Student: The target is the BTB domain of BTB/POZ domain-containing adapter for CUL3-mediated RhoA degradation protein 2, from Xenopus laevis.

Target sequence: KYIRLNVGGCLYYTTVQVLTRHDTMLKAMFSGRMEVLTDKEGWILIDRCGKHFGSILNYLRDDTIALPK

Starting minibinder: SKEEDREELLEFFKLNSIFMFVDPSGFSSFSDFLSLLSGGKPKSKSQRKLKKAYESFESEVDEILENLDDDMSEEEFAQKLLNAIKKSKKKLQ

Predicted starting complex, target first:
């Protein structure tokens, strides 16, 4: 099952398991405790810069962040 | 360049530290939470506590980024961020 995220116009697919792995604000958004905006197609809208949001998701998955050399 | 990509990613973390901040229980909408952190006036003791905790969390993330050097491993960086998240959770308990 995928969660569809639109973060500042950047599109991401992830899972609830990834988003809730750490006790962060993202967990609150997707644990059913907080209302989130969705568009007609089911994309959850996050009004923040999304250019590097994939790095946040990787961190939540793996506890690592790949820094460019 | 690779140096520009690194600085851009670090600036992303600085401006978007909210994604690493602890669960802000007590809010029913994400936009209300963002409004508080963007300079809105807290309307309760709980909101004042949350705003202070976020300001401390944001300062800690800024310090991690300012002290980042070539010797810090990716694991060390991730662990420091995780520790900052844990500290903010303790402040809100």
């Amino acid at each position: 099952k995928y969660i569809r995220l639109n973060v500042g116009g950047c599109l991401y697919y992830t899972t609830v398991q990834v988003l809730t792995r750490h006790d962060t604000m993202l967990k609150a958004m997707f644990s059913g405790r907080m209302e989130v905006l969705t568009d007609k197609e089911g994309w959850i809208l996050i009004d923040r810069c999304g250019k590097h949001f994939g790095s946040i998701l990787n961190y939540l998955r793996d506890d690592t962040i790949a820094l460019p050399k | 360049s690779k140096e520009e990509d690194r600085e851009e990613l670090l600036e992303f973390f600085k401006l978007n530290s909210i994604f690493m901040f602890v669960d802000p229980s007590g809010f029913s909408s994400f936009s209300d939470f963002l409004s508080l952190l963007s300079g809105g006036k807290p309307k309760s003791k709980s909101q004042r506590k949350l705003k202070k905790a976020y300001e401390s969390f944001e300062s800690e993330v800024d310090e991690i980024l300012e002290n980042l050097d070539d010797d810090m491993s990716e694991e060390e960086f991730a662990q420091k961020l995780l520790n900052a998240i844990k500290k903010s959770k303790k402040k809100l308990q």

All structures and binding effects here are computed predictions, not experimental findings.

True or false: relative to the starting binder, L15E with S25E would favor binding.

Tutor: True, as predicted, and both are carried forward. Binder Glu15 keeps the backbone hydrogen bond that leucine makes to target Arg48, while loop position 25 has no lasting contact either way. Target Met25 trades binder Pro24 for Val22, which also meets target Thr24. Neither substitution can be credited alone.

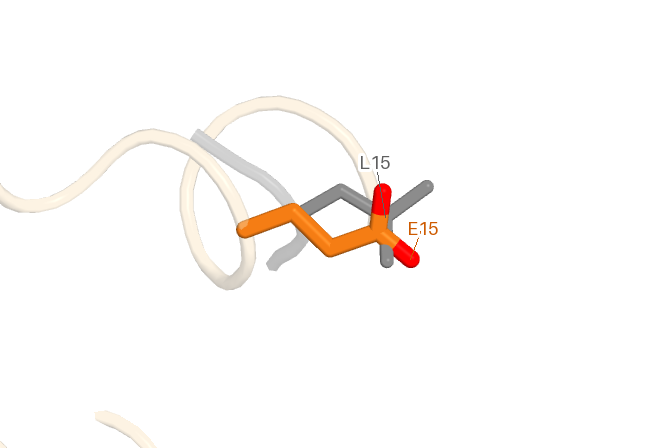
The L15E site, with the old side chain gray and the new one orange; target residues, blue in other close-ups, are too distant to appear. Dashes in these pictures mark polar contacts in a single prediction; some don't hold up in repeat predictions, and the text doesn't count them.

Student: Where does E8F with F12L stand relative to the best design so far?

Tutor: Behind it in predicted binding. In the binder's first helix, Phe8 gains packing against target Ser55, Leu67 and Pro68 but gives up the salt bridge to Lys51. Binder Leu12 reaches target Ile65 but loses Cys49 and Phe53. The missing charge, the missing ring at position 12, or both could be responsible.

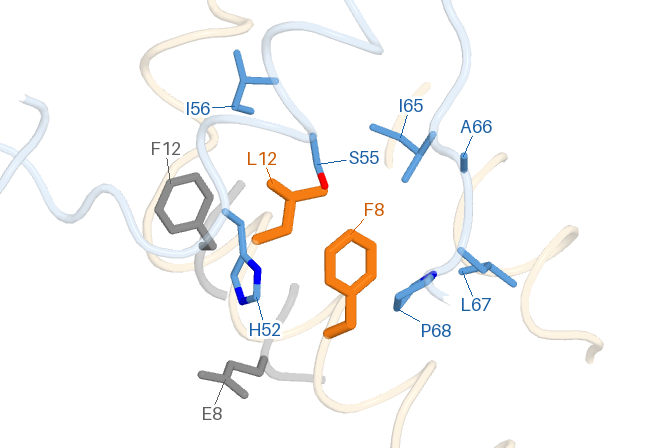
E8F and F12L near target His52, Ser55, Ile56, Ile65, Leu67 and Pro68.

Student: Tell me plainly whether F13K helps or harms binding.

Tutor: It harms predicted binding. Phe13, in the binder's first helix, rests against target Ser55, Ile56 and Ile65, whereas lysine finds no stable partner. A charged side chain probably suits this largely hydrophobic patch poorly.

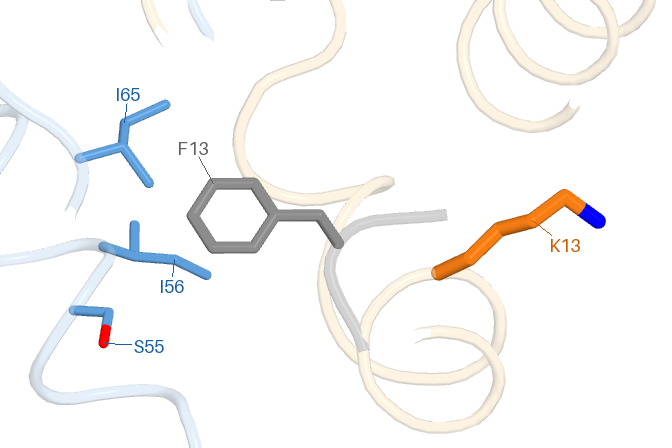
F13K beside target Ser55, Ile56 and Ile65.

Student: What would you anticipate from F30W?

Tutor: Essentially no change in predicted binding, so Phe30 stays. In the binder's second helix, phenylalanine contacts target Met34 and Arg48, while tryptophan contacts Met29 and Met34. The larger ring seems to exchange partners without a net benefit.

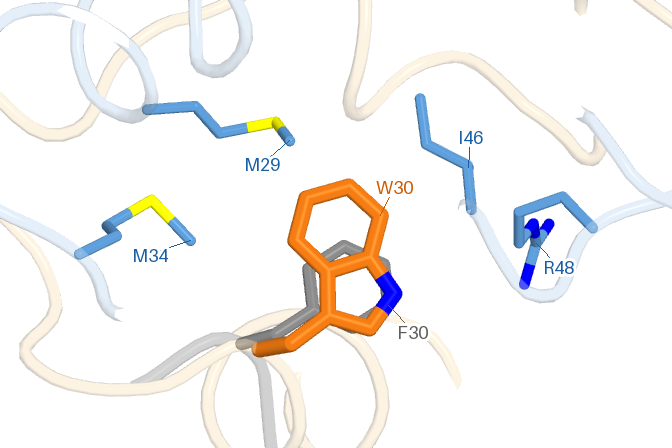
F30W with target Met29, Met34, Ile46 and Arg48.

Student: Is F33Y bad news for binding?

Tutor: No, the prediction is good news, and Tyr33 is kept. This second-helix residue preserves phenylalanine's packing against target Met25 and adds Met34. Methionines pair well with aromatic rings, which may explain the gain, although binder Lys89 also acquires a hydrogen bond to target Tyr59.

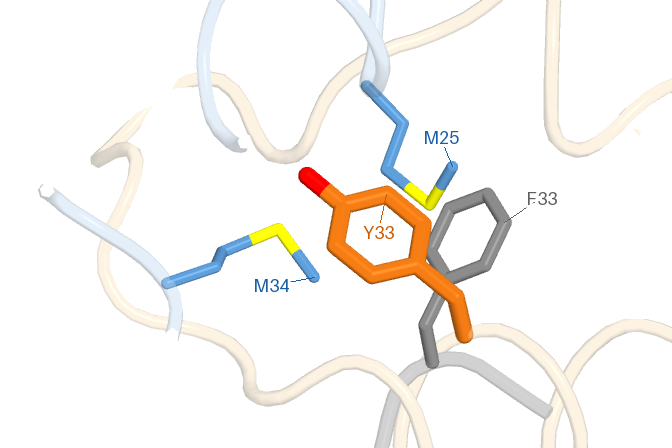
F33Y beside target Met25 and Met34.

Student: True or false: S28K would favor binding over the best design so far.

Tutor: False; it is predicted to disfavor binding strongly. Serine in this binder loop only brushes target Met34, and lysine only brushes Met34 and Glu35, which explains little. The cost may be indirect, since binder Glu8 loses its hydrogen bond to target His52 and binder Phe30 leaves target Met34.

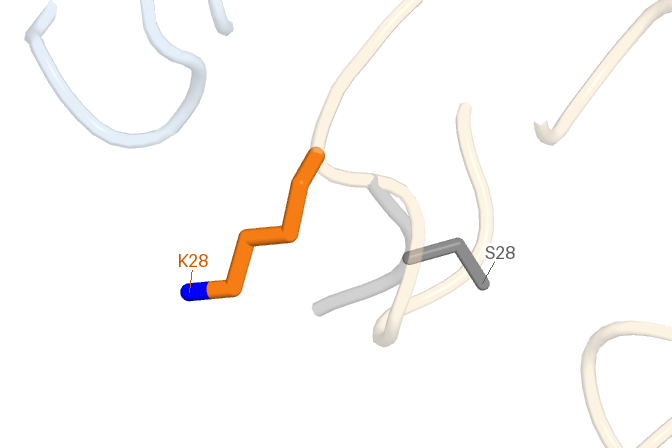
S28K, with the old binder laid onto the new pose.

Student: Where does the L82H candidate stand?

Tutor: Far behind the best design so far in modelled binding. Leu82, in the binder's fourth helix, lies against target Tyr59, Asp63 and Ile65. Histidine retains only Tyr59, suggesting that its flat, more polar ring covers this surface less well.

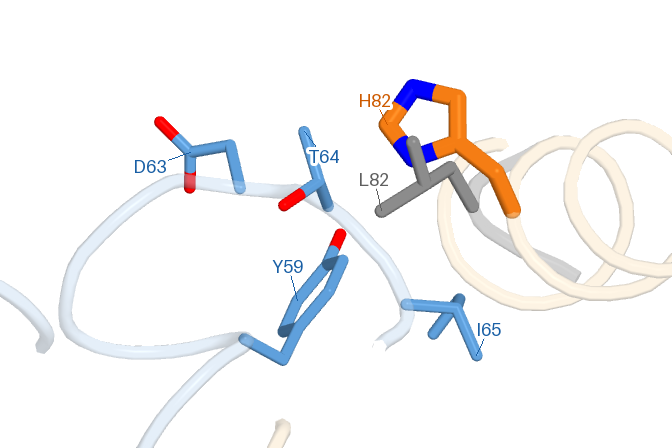
L82H with target Tyr59, Asp63, Thr64 and Ile65.

Student: Does N16G help or harm?

Tutor: It greatly harms predicted binding. Binder Asn16 hydrogen-bonds to target Arg48, while glycine merely grazes target Ile56. The pose shifts, and binder Phe12 leaves target Cys49 and Phe53. Glycine offers no side chain for packing and may also loosen the first helix.

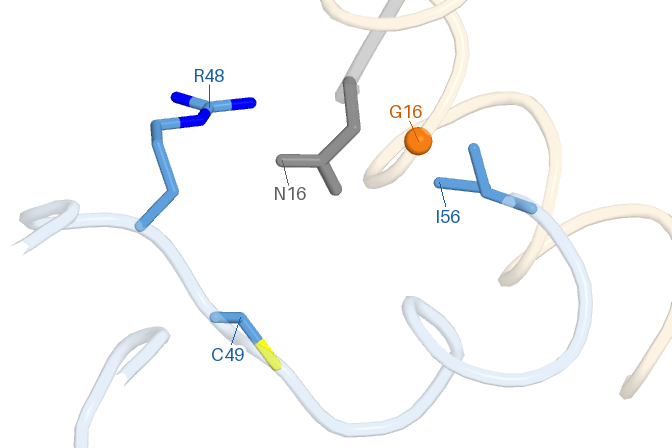
N16G near target Arg48, Cys49 and Ile56.

Student: What outcome would you expect from I85L?

Tutor: A large decline in computed binding. Both side chains touch target Tyr59 from the fourth helix, so that contact doesn't explain it. Different branching may disturb the surrounding fit: binder Leu82 loses target Asp63, and binder Tyr33 loses target Met34.

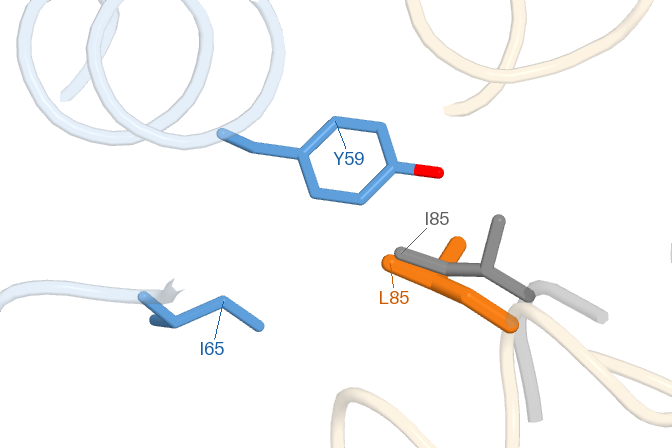
I85L beside target Tyr59 and Ile65.

Student: Is F13I together with Y33Q bad news?

Tutor: Yes, very bad news for predicted binding. Binder Ile13 holds none of phenylalanine's contacts with target Ser55, Ile56 and Ile65. Binder Gln33 keeps target Met25 but loses Met34. Both substitutions remove an aromatic ring, and their shares of the damage cannot be separated.

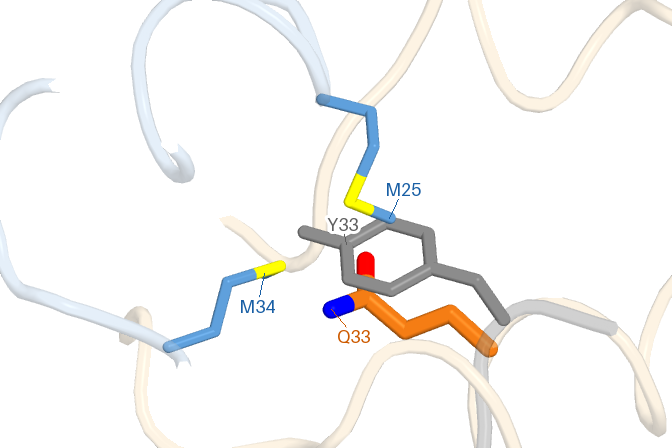
Y33Q with target Met25 and Met34.

Student: True or false: F21I would favor binding.

Tutor: False; weaker binding is predicted. Binder Phe21 forms a backbone-to-backbone hydrogen bond with target Met25, whereas isoleucine just skims target Asp23 and Thr24. Branching close to the backbone may reshape this loop. New contacts from binder Asp23, including a salt bridge to target Arg33, apparently don't compensate.

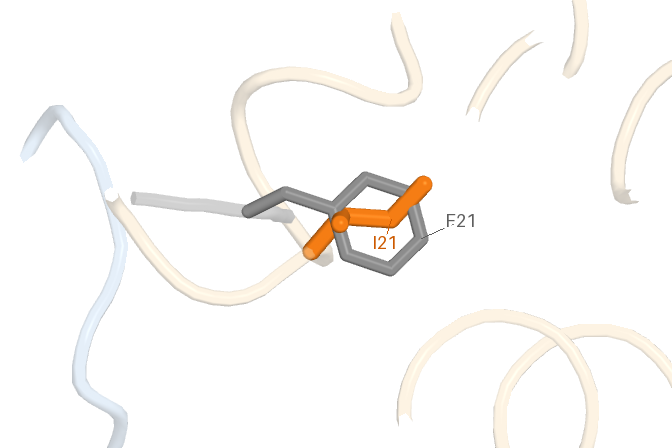
The binder's F21I site, with no target residue close enough to draw.

Student: Where does E8P with I85M stand against the best design so far?

Tutor: Far behind in predicted binding. Binder Pro8 forfeits glutamate's salt bridge to target Lys51 and hydrogen bond to His52, and proline may distort the helix. Binder Met85 also loses isoleucine's packing against target Tyr59. Either substitution could account for the drop.

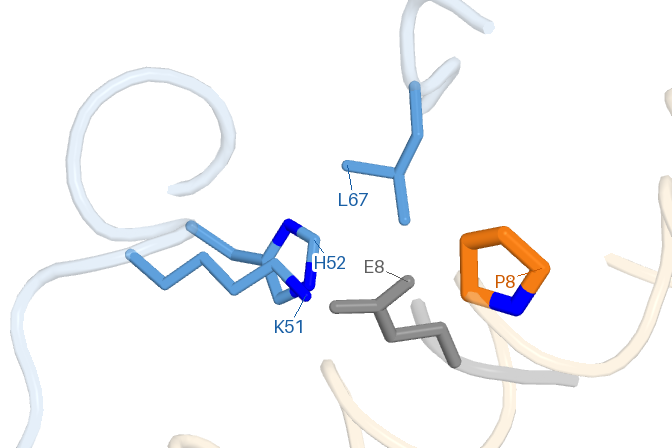
E8P near target Lys51, His52 and Leu67.

Student: Tell me plainly whether N16L helps or harms.

Tutor: It helps predicted binding and is carried forward. Binder position 16 exchanges its hydrogen bond to target Arg48 for packing against Ile56 and Tyr59. The pose shifts, with binder Glu11 gaining a salt bridge to target Lys51 and a hydrogen bond to His52. Unlike glycine, leucine favors a helix and supplies hydrophobic bulk, which plausibly explains their opposite outcomes.

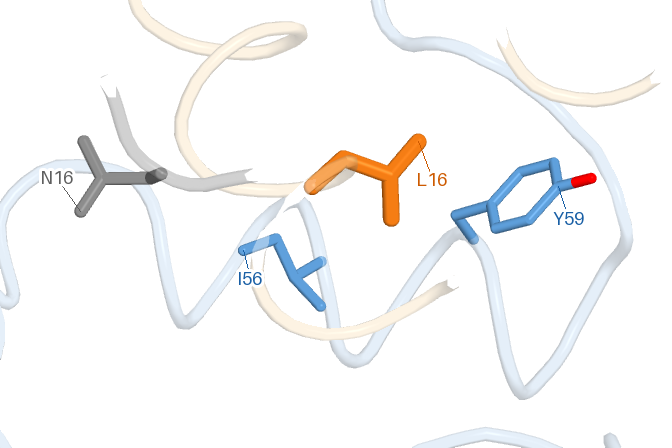
N16L beside target Ile56 and Tyr59, with the old binder laid onto the new pose.

Student: What would you anticipate from E74D?

Tutor: Essentially unchanged binding in the predictions, so Glu74 remains. From the binder's fourth helix, either acid makes only glancing contact with target Leu67 and Pro68, so shortening it probably has little to disrupt.

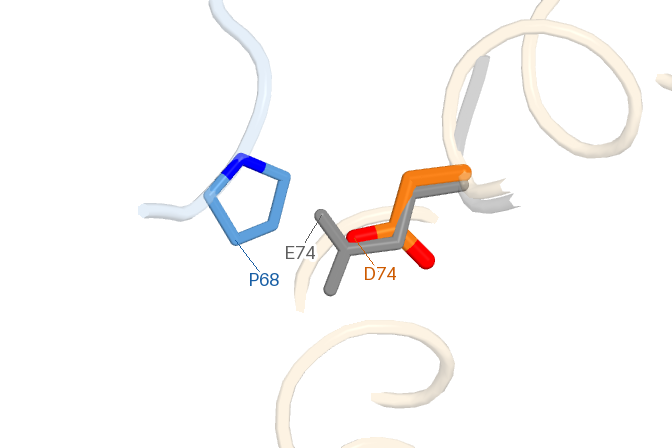
E74D near target Pro68.

Student: Is F30R bad news for binding?

Tutor: Yes, according to the predictions. Binder Phe30 now nestles among target Met25, Met29, Ile46 and Arg48. Arginine only grazes target Leu37, Leu45, Ile46 and Asp47. Since tryptophan is tolerated in the earlier design, this mostly hydrophobic site seems to prefer a ring to a positive charge.

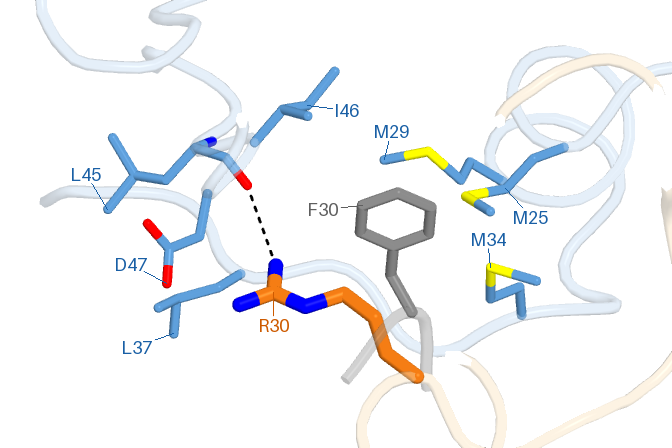
F30R with target Met25, Met29, Leu37, Leu45, Ile46 and Asp47.

Student: True or false: I18L would favor binding.

Tutor: False; predicted binding is about the same, and Ile18 stays. Either side chain leans on target Arg48 from the first helix, so this contact appears tolerant of different branching.

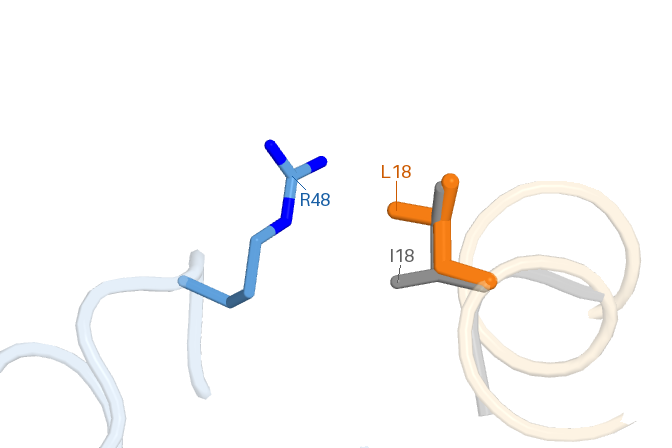
I18L beside target Arg48.

Student: Where does the candidate with M20Q and S28W stand?

Tutor: Far behind the best design so far in computed binding. In the binder's first helix, methionine's packing against target Tyr59 gives way to faint contacts from glutamine. In the loop, serine's backbone hydrogen bond with target Glu35 disappears, and tryptophan finds no lasting partner. Position 28 may dislike bulk, as S28K also suggests, but this pair doesn't isolate it.

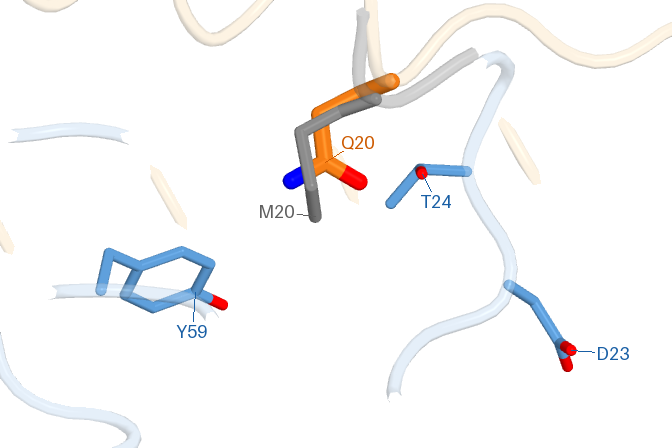
M20Q near target Asp23, Thr24 and Tyr59.

Student: Does F19M help or harm?

Tutor: Neither, really, in predicted binding, so Phe19 is retained. At this first-helix position, methionine keeps the backbone hydrogen bond with target Met25 and the packing against Leu26, Arg48 and Phe53, while losing Ile46 and Ile56. A flexible hydrophobic chain apparently fills enough of the site.

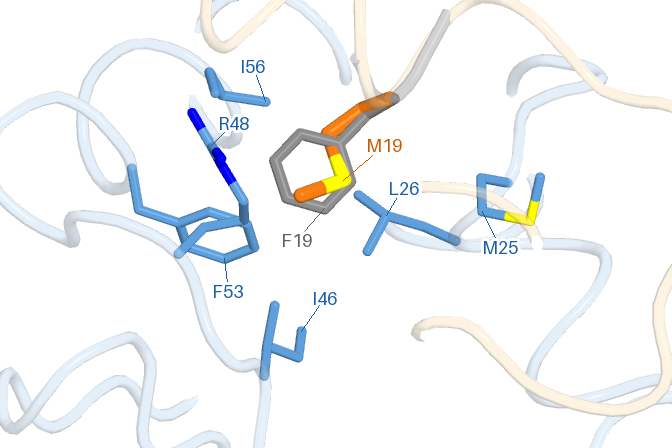
F19M among target Met25, Leu26, Ile46, Arg48, Phe53 and Ile56.

Student: Which design is best overall?

Tutor: The one carrying L15E, N16L, S25E and F33Y. Its predicted binding is far better than the starting binder's, and its interface is modelled with confidence.

Its sequence is: SKEEDREELLEFFKELSIFMFVDPEGFSSFSDYLSLLSGGKPKSKSQRKLKKAYESFESEVDEILENLDDDMSEEEFAQKLLNAIKKSKKKLQ

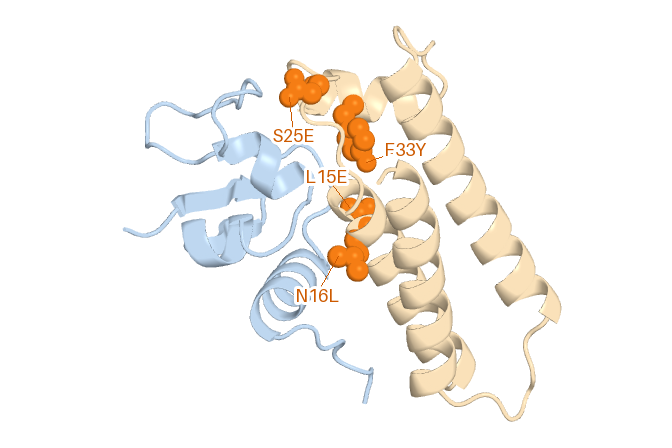
The whole final complex, with the target pale blue, the binder pale orange and the side chains that differ from the start as orange spheres.

Student: What does this target want from a binder?

Tutor: The predictions favor a first helix with a hydrophobic face. Binder Phe12, Phe13, Leu16, Phe19 and Met20 together cover target Leu26, Phe53, Ile56, Tyr59 and Ile65. Leucine is the best of the residues compared at 16, while methionine can serve at 19 and leucine at 18. Acids border this face, with binder Glu8 and Glu11 pairing with target Lys51, and binder Glu15 with target Arg48.

In the second helix, they favor aromatic residues against the target's methionines: phenylalanine or tryptophan at 30 and tyrosine at 33. They also favor keeping binder Phe21 and Ser28 in the loop, the latter bonded through its backbone to target Glu35. The fourth helix does best with Leu82 against target Tyr59 and isoleucine at 85, where even leucine is costly.

They argue against lysine at binder positions 13 and 28, arginine at 30, histidine at 82, isoleucine at 21 and glycine at 16. Replacing binder Glu8, Phe12 or Met20 also looks risky, though that evidence comes only from paired substitutions.